Engineer: The target is an Enterococcus Thoeris anti-defense protein of the Tad2 family: MKLNIKEALVLAHSQGKCVVREKWIDIGFELSVMATNTADCCWLIDNRTDPIAPAKRWNPDLEDLTADDWKVI

The starting binder is an antibody Fv: VH: QVQLVQSGAEVKKPGSSVKVSCKASGGTFDKSIISWVRQAPGQGLEWMGGILIIFGTTNYAQKFQGRVTITADESTSTAYMELSSLRSEDTAVYYCARSNPLGDDSDDRFAVWGQGTLVTVSS VL: AIRMTQSPSSVSASVGDRVTITCRASQGIKKYLAWYQQKPGRAPKLLISTANKRQSGVPSRFSGGGSGRGFTLTISSLQLEDFATYYCQQSYKGIWTFGQGTKVEIK

Predicted complex (target, then binder):
Amino acid sequence: MKLNIKEALVLAHSQGKCVVREKWIDIGFELSVMATNTADCCWLIDNRTDPIAPAKRWNPDLEDLTADDWKVI
Amino acid sequence: QVQLVQSGAEVKKPGSSVKVSCKASGGTFDKSIISWVRQAPGQGLEWMGGILIIFGTTNYAQKFQGRVTITADESTSTAYMELSSLRSEDTAVYYCARSNPLGDDSDDRFAVWGQGTLVTVSS
Amino acid sequence: AIRMTQSPSSVSASVGDRVTITCRASQGIKKYLAWYQQKPGRAPKLLISTANKRQSGVPSRFSGGGSGRGFTLTISSLQLEDFATYYCQQSYKGIWTFGQGTKVEIK
């Protein structure tokens, strides 16, 4: 299901899940975003680790914030 | 303006390794994928692999799996490609190229190329 | 890995000719296809991204089209500076590949 960032983050946070852009999946270098209401704010998540661990703070672009290809994973 | 500057030409013997550097200036390095592409004399372009800088995660073409290692150093904005067990057919110009799929330009194509590094493998 | 096949391998053409190069993927790649121009001794130059998006500074005589598995690069009126080798490149699903190239030569 394709979502804007607001819809995706609200849904993912309620489920304890991450969000990803469809185009990021398509390029095949795996990554996703976890939003928090903590001092760390939003994290880029390296989905290759087991268990999945946050790596770095997410610094979004305007394109990311206005995209409508977000998915919950 | 984004630029990629590569290390100089190298002459190597069969069985040795080579490590080529690619220094980026301008733009956002950590949001980049840096790829390595080679071109043997008179031949086409061949993608070897790439690294997503922010995580250091790599994808390699199957042909080079096991012989190529791509790394990066964010503090110096430099990516590296090391090719081991060199053979005469590895003689080529090696290019680095940058795409920025996480950034504002949304273009996942190679818009910026290094100048190329000639690696000659001979006895 | 996704194979990219270009045709023709070479073309002899005159200034003013319309030249069309095709690129076919071994599986669907949506629109994740780019076109490059390369002259001898030079790094490749990006012309077209995402199948049809002409890059800044690229003349309007260059156009790209297609999606899925079949793609074209068209030069509507060949100029002297357009004699070069052209490559397509796919960037779908993490392992990226180039076509074998098409050499455009002066007749």
């Amino acid at each position: 299901m394709k979502l804007n960032i607001k819809e995706a983050l609200v849904l993912a946070h309620s489920q304890g899940k991450c969000v990803v852009r469809e185009k990021w999946i398509d390029i095949g270098f795996e990554l996703s975003v976890m939003a928090t209401n903590t001092a760390d704010c939003c994290w880029l998540i390296d989905n290759r680790t087991d268990p999945i661990a946050p790596a770095k703070r997410w610094n979004p672009d305007l394109e990311d914030l206005t995209a409508d290809d977000w998915k919950v994973i | 303006q984004v630029q990629l500057v590569q290390s100089g030409a190298e002459v190597k013997k069969p069985g040795s390794s080579v490590k080529v550097s690619c220094k980026a200036s301008g733009g956002t390095f950590d949001k980049s994928i840096i790829s390595w592409v080679r071109q043997a004399p008179g031949q086409g372009l061949e993608w070897m692999g790439g690294i997503l800088i922010i995580f250091g995660t790599t994808n390699y073409a199957q042909k080079f799996q096991g012989r190529v290692t791509i790394t990066a150093d964010e503090s110096t904005s430099t990516a590296y490609m090391e090719l081991s067990s060199l053979r005469s057919e590895d003689t080529a110009v090696y290019y680095c190229a940058r795409s920025n799929p996480l950034g504002d330009d949304s273009d996942d194509r190679f818009a910026v190329w290094g100048q190329g590094t000639l690696v000659t493998v001979s006895s | 890995a996704i194979r990219m096949t270009q045709s023709p391998s070479s073309v002899s053409a005159s200034v003013g000719d319309r030249v069309t190069i095709t690129c076919r993927a071994s599986q669907g790649i949506k629109k994740y296809l780019a076109w490059y121009q390369q002259k001898p001794g030079r790094a490749p130059k990006l012309l077209i991204s995402t199948a049809n998006k002409r890059q800044s500074g690229v003349p309007s005589r260059f156009s790209g089209g297609g999606s899925g598995r079949g793609f074209t690069l068209t030069i509507s009126s060949l100029q002297l500076e357009d004699f070069a080798t052209y490559y397509c490149q796919q960037s779908y699903k993490g392992i990226w590949t180039f076509g074998q190239g098409t050499k455009v030569e002066i007749k």

Where do they meet?

Analyst: The heavy chain (HC) covers Phe29, Leu31 and Leu44 and reaches Trp24 and Asp61, while the light chain (LC) gathers around Asp26. Residues without a chain label are the target's, and numbering runs sequentially along each chain. All structures and binding changes here are computed, not measured.

Engineer: What would you expect HC N59V/G103S/S106E with LC Y92A to do to binding?

Analyst: Probably weaken it greatly. No reliable pose emerges, so the start remains the incumbent. Valine cannot replace HC Asn59's side-chain hydrogen bonding near Gly28 and Arg48, and alanine removes the LC Tyr92 ring from Asp26. Either could matter, but this step cannot separate the swaps.

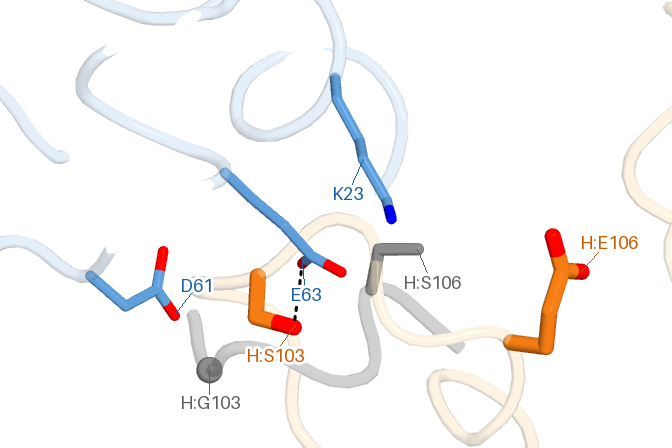
HC G103S/S106E near Lys23, Asp61 and Glu63, with old side chains gray, new ones orange and target residues blue. These views use one predicted model apiece and draw its polar contacts as dashes; a bond that most other predictions lack is treated as absent in the text.

Engineer: Good or bad for binding: HC F55L/T57R?

Analyst: Good, by prediction, and this becomes the incumbent. In CDR-H2, HC Leu55 keeps only Leu31 from the phenylalanine's broader patch. HC Arg57 still lies against Arg48, despite their like charges, and adds Phe29 packing and a salt bridge to Asp46. That reach may help, though neither swap is tested alone.

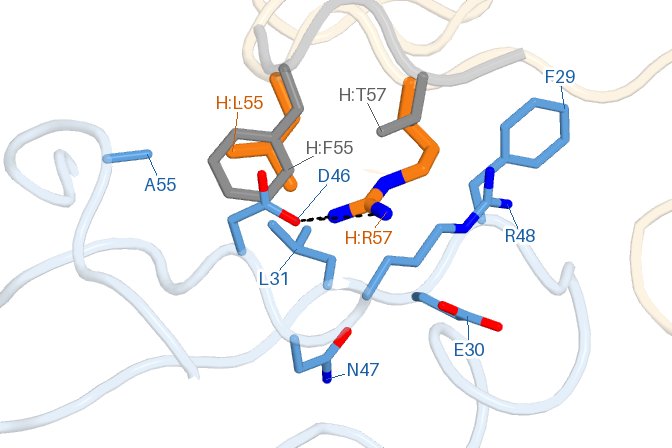
HC F55L/T57R with Phe29, Leu31, Asp46 and Arg48.

Engineer: Would HC G103S/F110R with LC S91H strengthen the grip?

Analyst: No, the modelled grip weakens, so the incumbent stays. HC Ser103 gains a backbone hydrogen bond to Lys23, position 110 of HC makes no lasting contact either way, and LC His91 only grazes Asp26. Meanwhile LC Lys30 loses its Glu22 salt bridge and Asp26 packing, which may outweigh the gains.

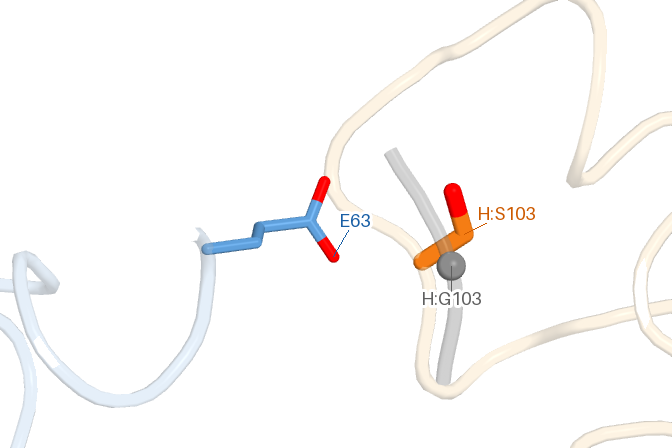
HC G103S near Glu63, with the old binder laid onto the new pose.

Engineer: Is HC L55Q/N59G with LC Y32N harmful or helpful?

Analyst: Very harmful, apparently: the prediction finds no trustworthy pose, and the swaps are dropped. They put a polar group where HC Leu55 meets Leu31, remove the HC Asn59 side chain, and take away the tyrosine that packs and hydrogen-bonds with Asp26. Any of these could be responsible.

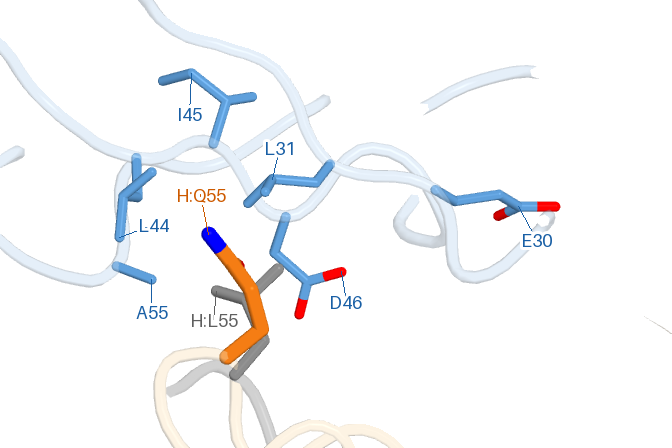
HC L55Q near Leu31, Leu44 and Asp46, with the variant laid onto the earlier pose.

Engineer: Explain what HC I53P/L102F/G103S/R109D does to binding.

Analyst: It enhances predicted binding and is carried forward. In CDR-H3, HC Phe102 keeps the leucine's contacts with Trp24 and Leu31, adds Ile27, and bonds through its backbone to Lys23. HC Ser103 only brushes the target, and the other two positions make no stable contact. Salt bridges also appear from HC Lys31 to Asp64 and HC Asp104 to Lys23. The credit belongs to the set.

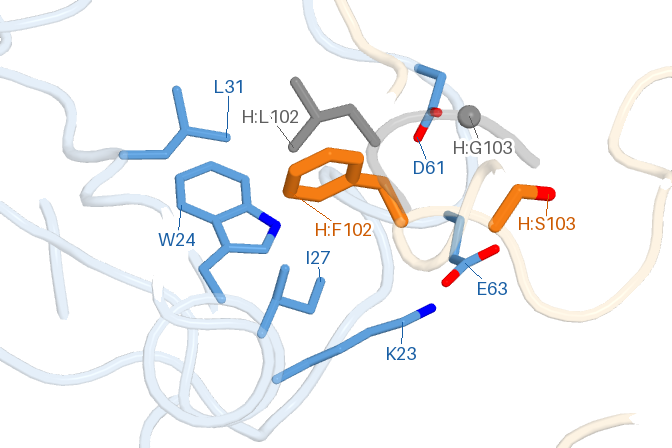
HC L102F/G103S with Lys23, Trp24, Ile27 and Leu31.

Engineer: What do you expect from LC S91H alone?

Analyst: Probably much weaker binding, so the incumbent stands. The serine in CDR-L3 hardly reaches Asp26 and Ile27, whereas histidine packs against Ile27. Yet HC Arg57 loses its hold on Phe29 and Glu30. The larger ring may shift the whole fit, at more cost than its new contact repays.

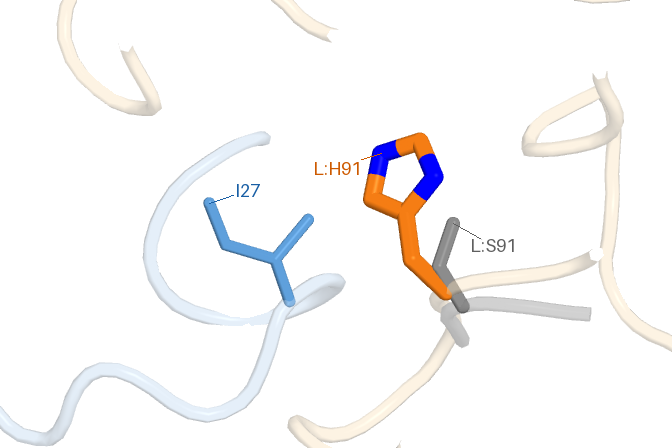
LC S91H beside Ile27.

Engineer: Is HC G50S/R57Q/P101L good or bad for binding?

Analyst: Good in the model, giving a new incumbent. HC Gln57 gives up the arginine's salt bridges to Glu30 and Asp46 but keeps its packing and its bond to the Glu30 backbone. It also hydrogen-bonds to Asp46, without putting positive charge beside Arg48. HC Leu101 meets Ile27 as proline does, HC Ser50 has no steady partner, and HC Leu55 spreads onto Leu44 and Asp46. Individual contributions are unresolved in this step.

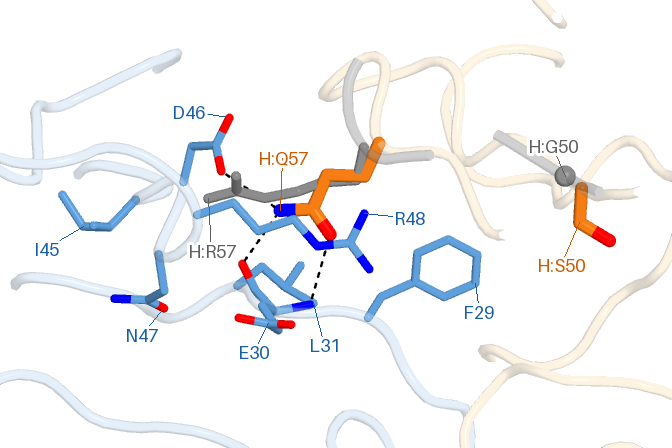
HC R57Q/G50S with Phe29, Glu30, Asp46 and Arg48.

Engineer: Would HC F102N tighten the hold?

Analyst: Yes, predicted binding strengthens, and the swap is kept. Phenylalanine packs on Trp24 and Ile27, while asparagine hydrogen-bonds to Trp24, Asp61 and Asp64 and rests against Asp61 and Glu63. A small amide that can donate hydrogen bonds seems to suit this acidic patch better than a hydrophobic ring.

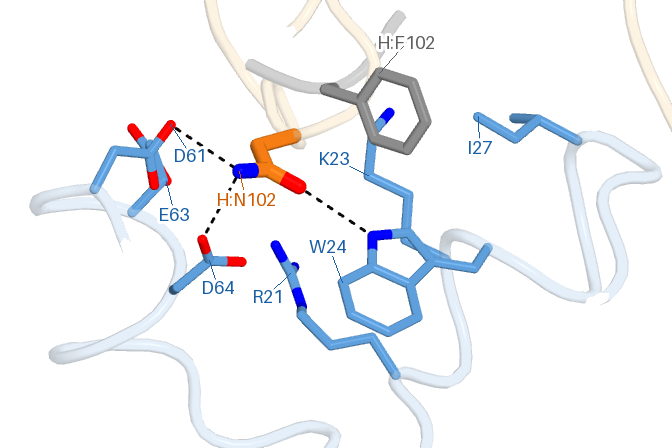
HC F102N with Trp24, Ile27, Asp61, Glu63 and Asp64.

Engineer: Does HC Q57R harm or help?

Analyst: It harms predicted binding badly, so glutamine stays. Arginine keeps Glu30 and Arg48 but loses Phe29 and Asp46, and HC Leu52 and HC Leu55 lose packing too. Its earlier salt bridges do not return, so in this setting repulsion from Arg48 may go uncompensated.

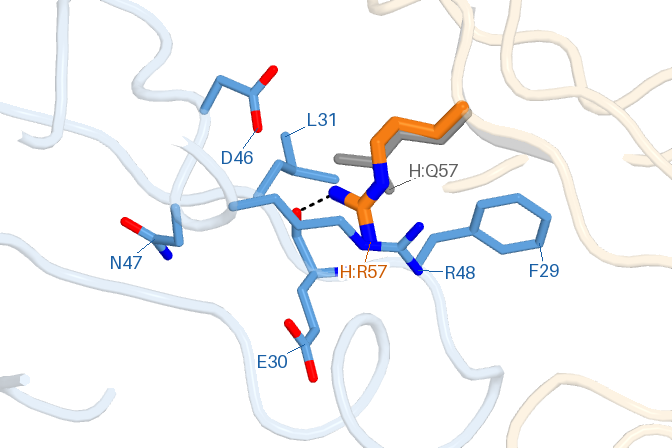
HC Q57R with Phe29, Glu30, Asp46 and Arg48.

Engineer: Explain the effect of HC I54Q.

Analyst: It leaves computed binding about unchanged, and the incumbent keeps isoleucine. Both residues pack against Leu44 and hydrogen-bond to Lys56 through the backbone. That bond needs no particular side chain, which may explain the tolerance.

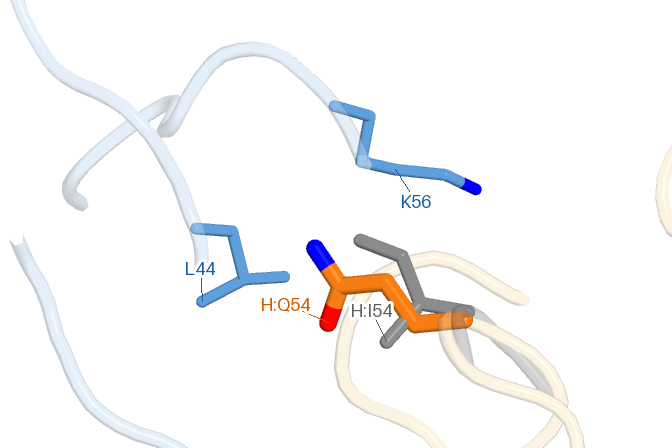
HC I54Q with Leu44 and Lys56.

Engineer: What would HC L101A with LC Y92N/K93L do to binding strength?

Analyst: Probably reduce it sharply. The complex has no dependable pose, and the incumbent holds. Alanine shortens the side chain now lying on Trp24, while the LC swaps replace two residues that pack against Asp26. LC Lys93's bond there is between backbones and could in principle survive, so lost packing is a plausible but unproven cause.

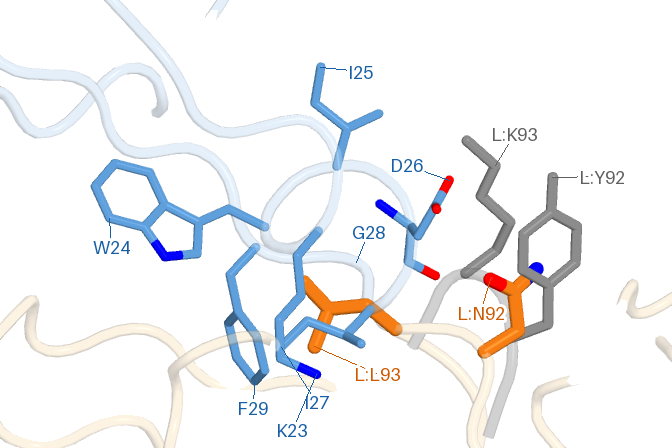
LC K93L/Y92N near Asp26 and Ile27, with the variant laid onto the earlier pose.

Engineer: Good or bad: HC D104H with LC Y32K?

Analyst: Bad, as modelled, and neither is kept. Histidine removes a like-charge encounter with Asp69 and hydrogen-bonds to Glu63. But LC Lys32 scarcely reaches Asp26, losing the tyrosine's hydrogen bond and packing, and LC Lys30 and LC Tyr92 lose contacts there as well. Opposite charge seems a poor substitute for that fit, though the swaps are not separated.

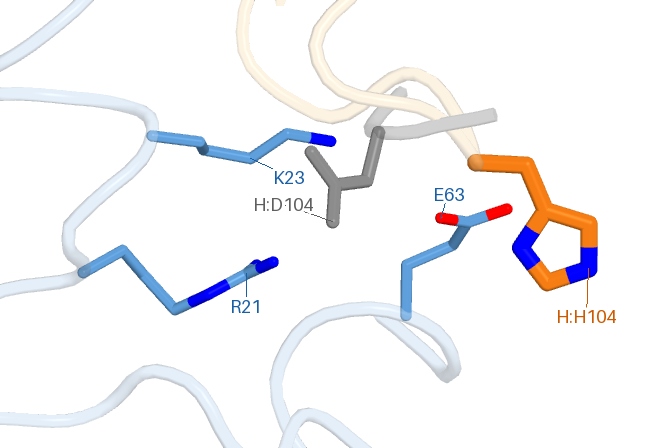
HC D104H with Arg21, Lys23 and Glu63.

Engineer: Would HC L52V/Q57Y strengthen the grip?

Analyst: No, the predicted grip is far weaker, and the incumbent remains. The shorter HC Val52 keeps Phe29 but misses Leu31. HC Tyr57 packs more widely yet lacks the hydrogen bond to Asp46, and HC Asn59 loses its bond to Gly28. Extra bulk may not make up for those specific contacts.

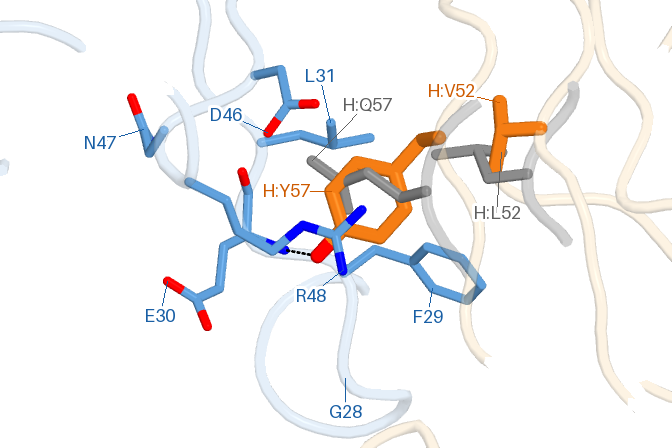
HC Q57Y/L52V with Gly28, Phe29, Leu31 and Asp46.

Engineer: Is HC I33L/L52V/N102Q/D104P harmful or helpful?

Analyst: Severely harmful, the prediction suggests, with no credible pose, so it is set aside. The swaps reshape two side chains on Phe29, lengthen the amide facing Asp61 and Asp64, and put a proline into CDR-H3. Without a pose, contacts cannot show which matters.

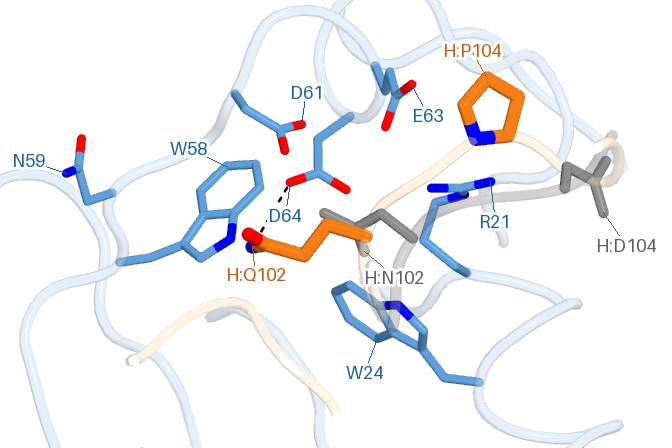
HC N102Q/D104P near Trp24, Asp61, Glu63 and Asp64.

Engineer: Explain what HC N102L does.

Analyst: It impairs predicted binding, so asparagine stays. Leucine packs against Trp24 and bonds to it through the backbone, but loses Asp61, Glu63 and Asp64. As with phenylalanine, a hydrophobic side chain appears to leave that acidic patch unserved.

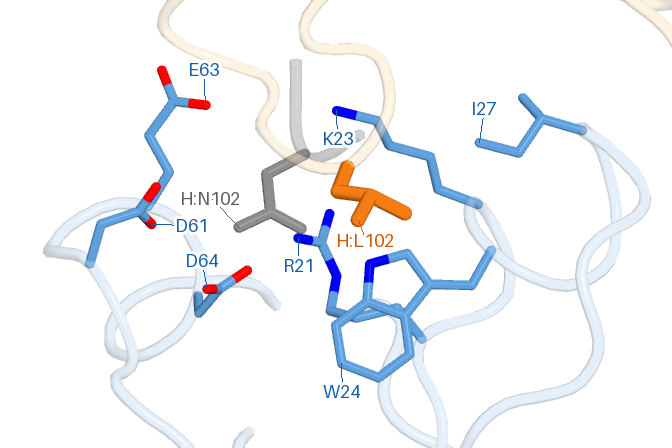
HC N102L with Trp24, Asp61, Glu63 and Asp64.

Engineer: Which design is best overall?

Analyst: The incumbent, with HC G50S/I53P/F55L/T57Q/P101L/L102N/G103S/R109D and an unchanged LC. Its interface is confidently modelled, and it is predicted to bind far better than the start: VH: QVQLVQSGAEVKKPGSSVKVSCKASGGTFDKSIISWVRQAPGQGLEWMGSILPILGQTNYAQKFQGRVTITADESTSTAYMELSSLRSEDTAVYYCARSNLNSDDSDDDFAVWGQGTLVTVSS VL: AIRMTQSPSSVSASVGDRVTITCRASQGIKKYLAWYQQKPGRAPKLLISTANKRQSGVPSRFSGGGSGRGFTLTISSLQLEDFATYYCQQSYKGIWTFGQGTKVEIK

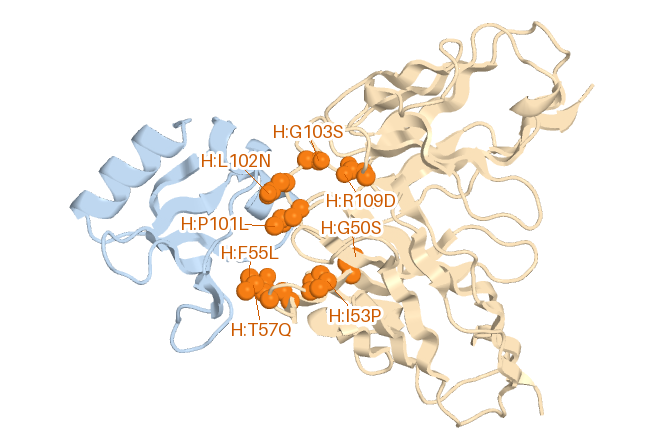
The final complex, with the target pale blue, the binder pale orange and side chains differing from the start as orange spheres.

Engineer: So what does this target want from a binder?

Analyst: The predictions favor neutral amides at two polar spots: HC Asn102 against Trp24, Asp61 and Asp64, and HC Gln57 between Asp46 and Arg48. Single swaps support both, and also favor small LC Ser91 over histidine. Position 54 of HC accepts isoleucine or glutamine.

On evidence from combined swaps, they favor keeping hydrophobic HC Ile33, HC Leu52 and HC Leu55 over Phe29, Leu31 and Leu44, and HC Leu101 on Trp24. The same goes for HC Asn59 bonding to Gly28 and Arg48, and for LC Tyr32, LC Tyr92 and LC Lys93 around Asp26, where LC Lys30 supplies a salt bridge.

They disfavor leucine or phenylalanine in place of HC Asn102, positive charge beside Arg48 without an acidic partner, and stripping the tyrosines from around Asp26.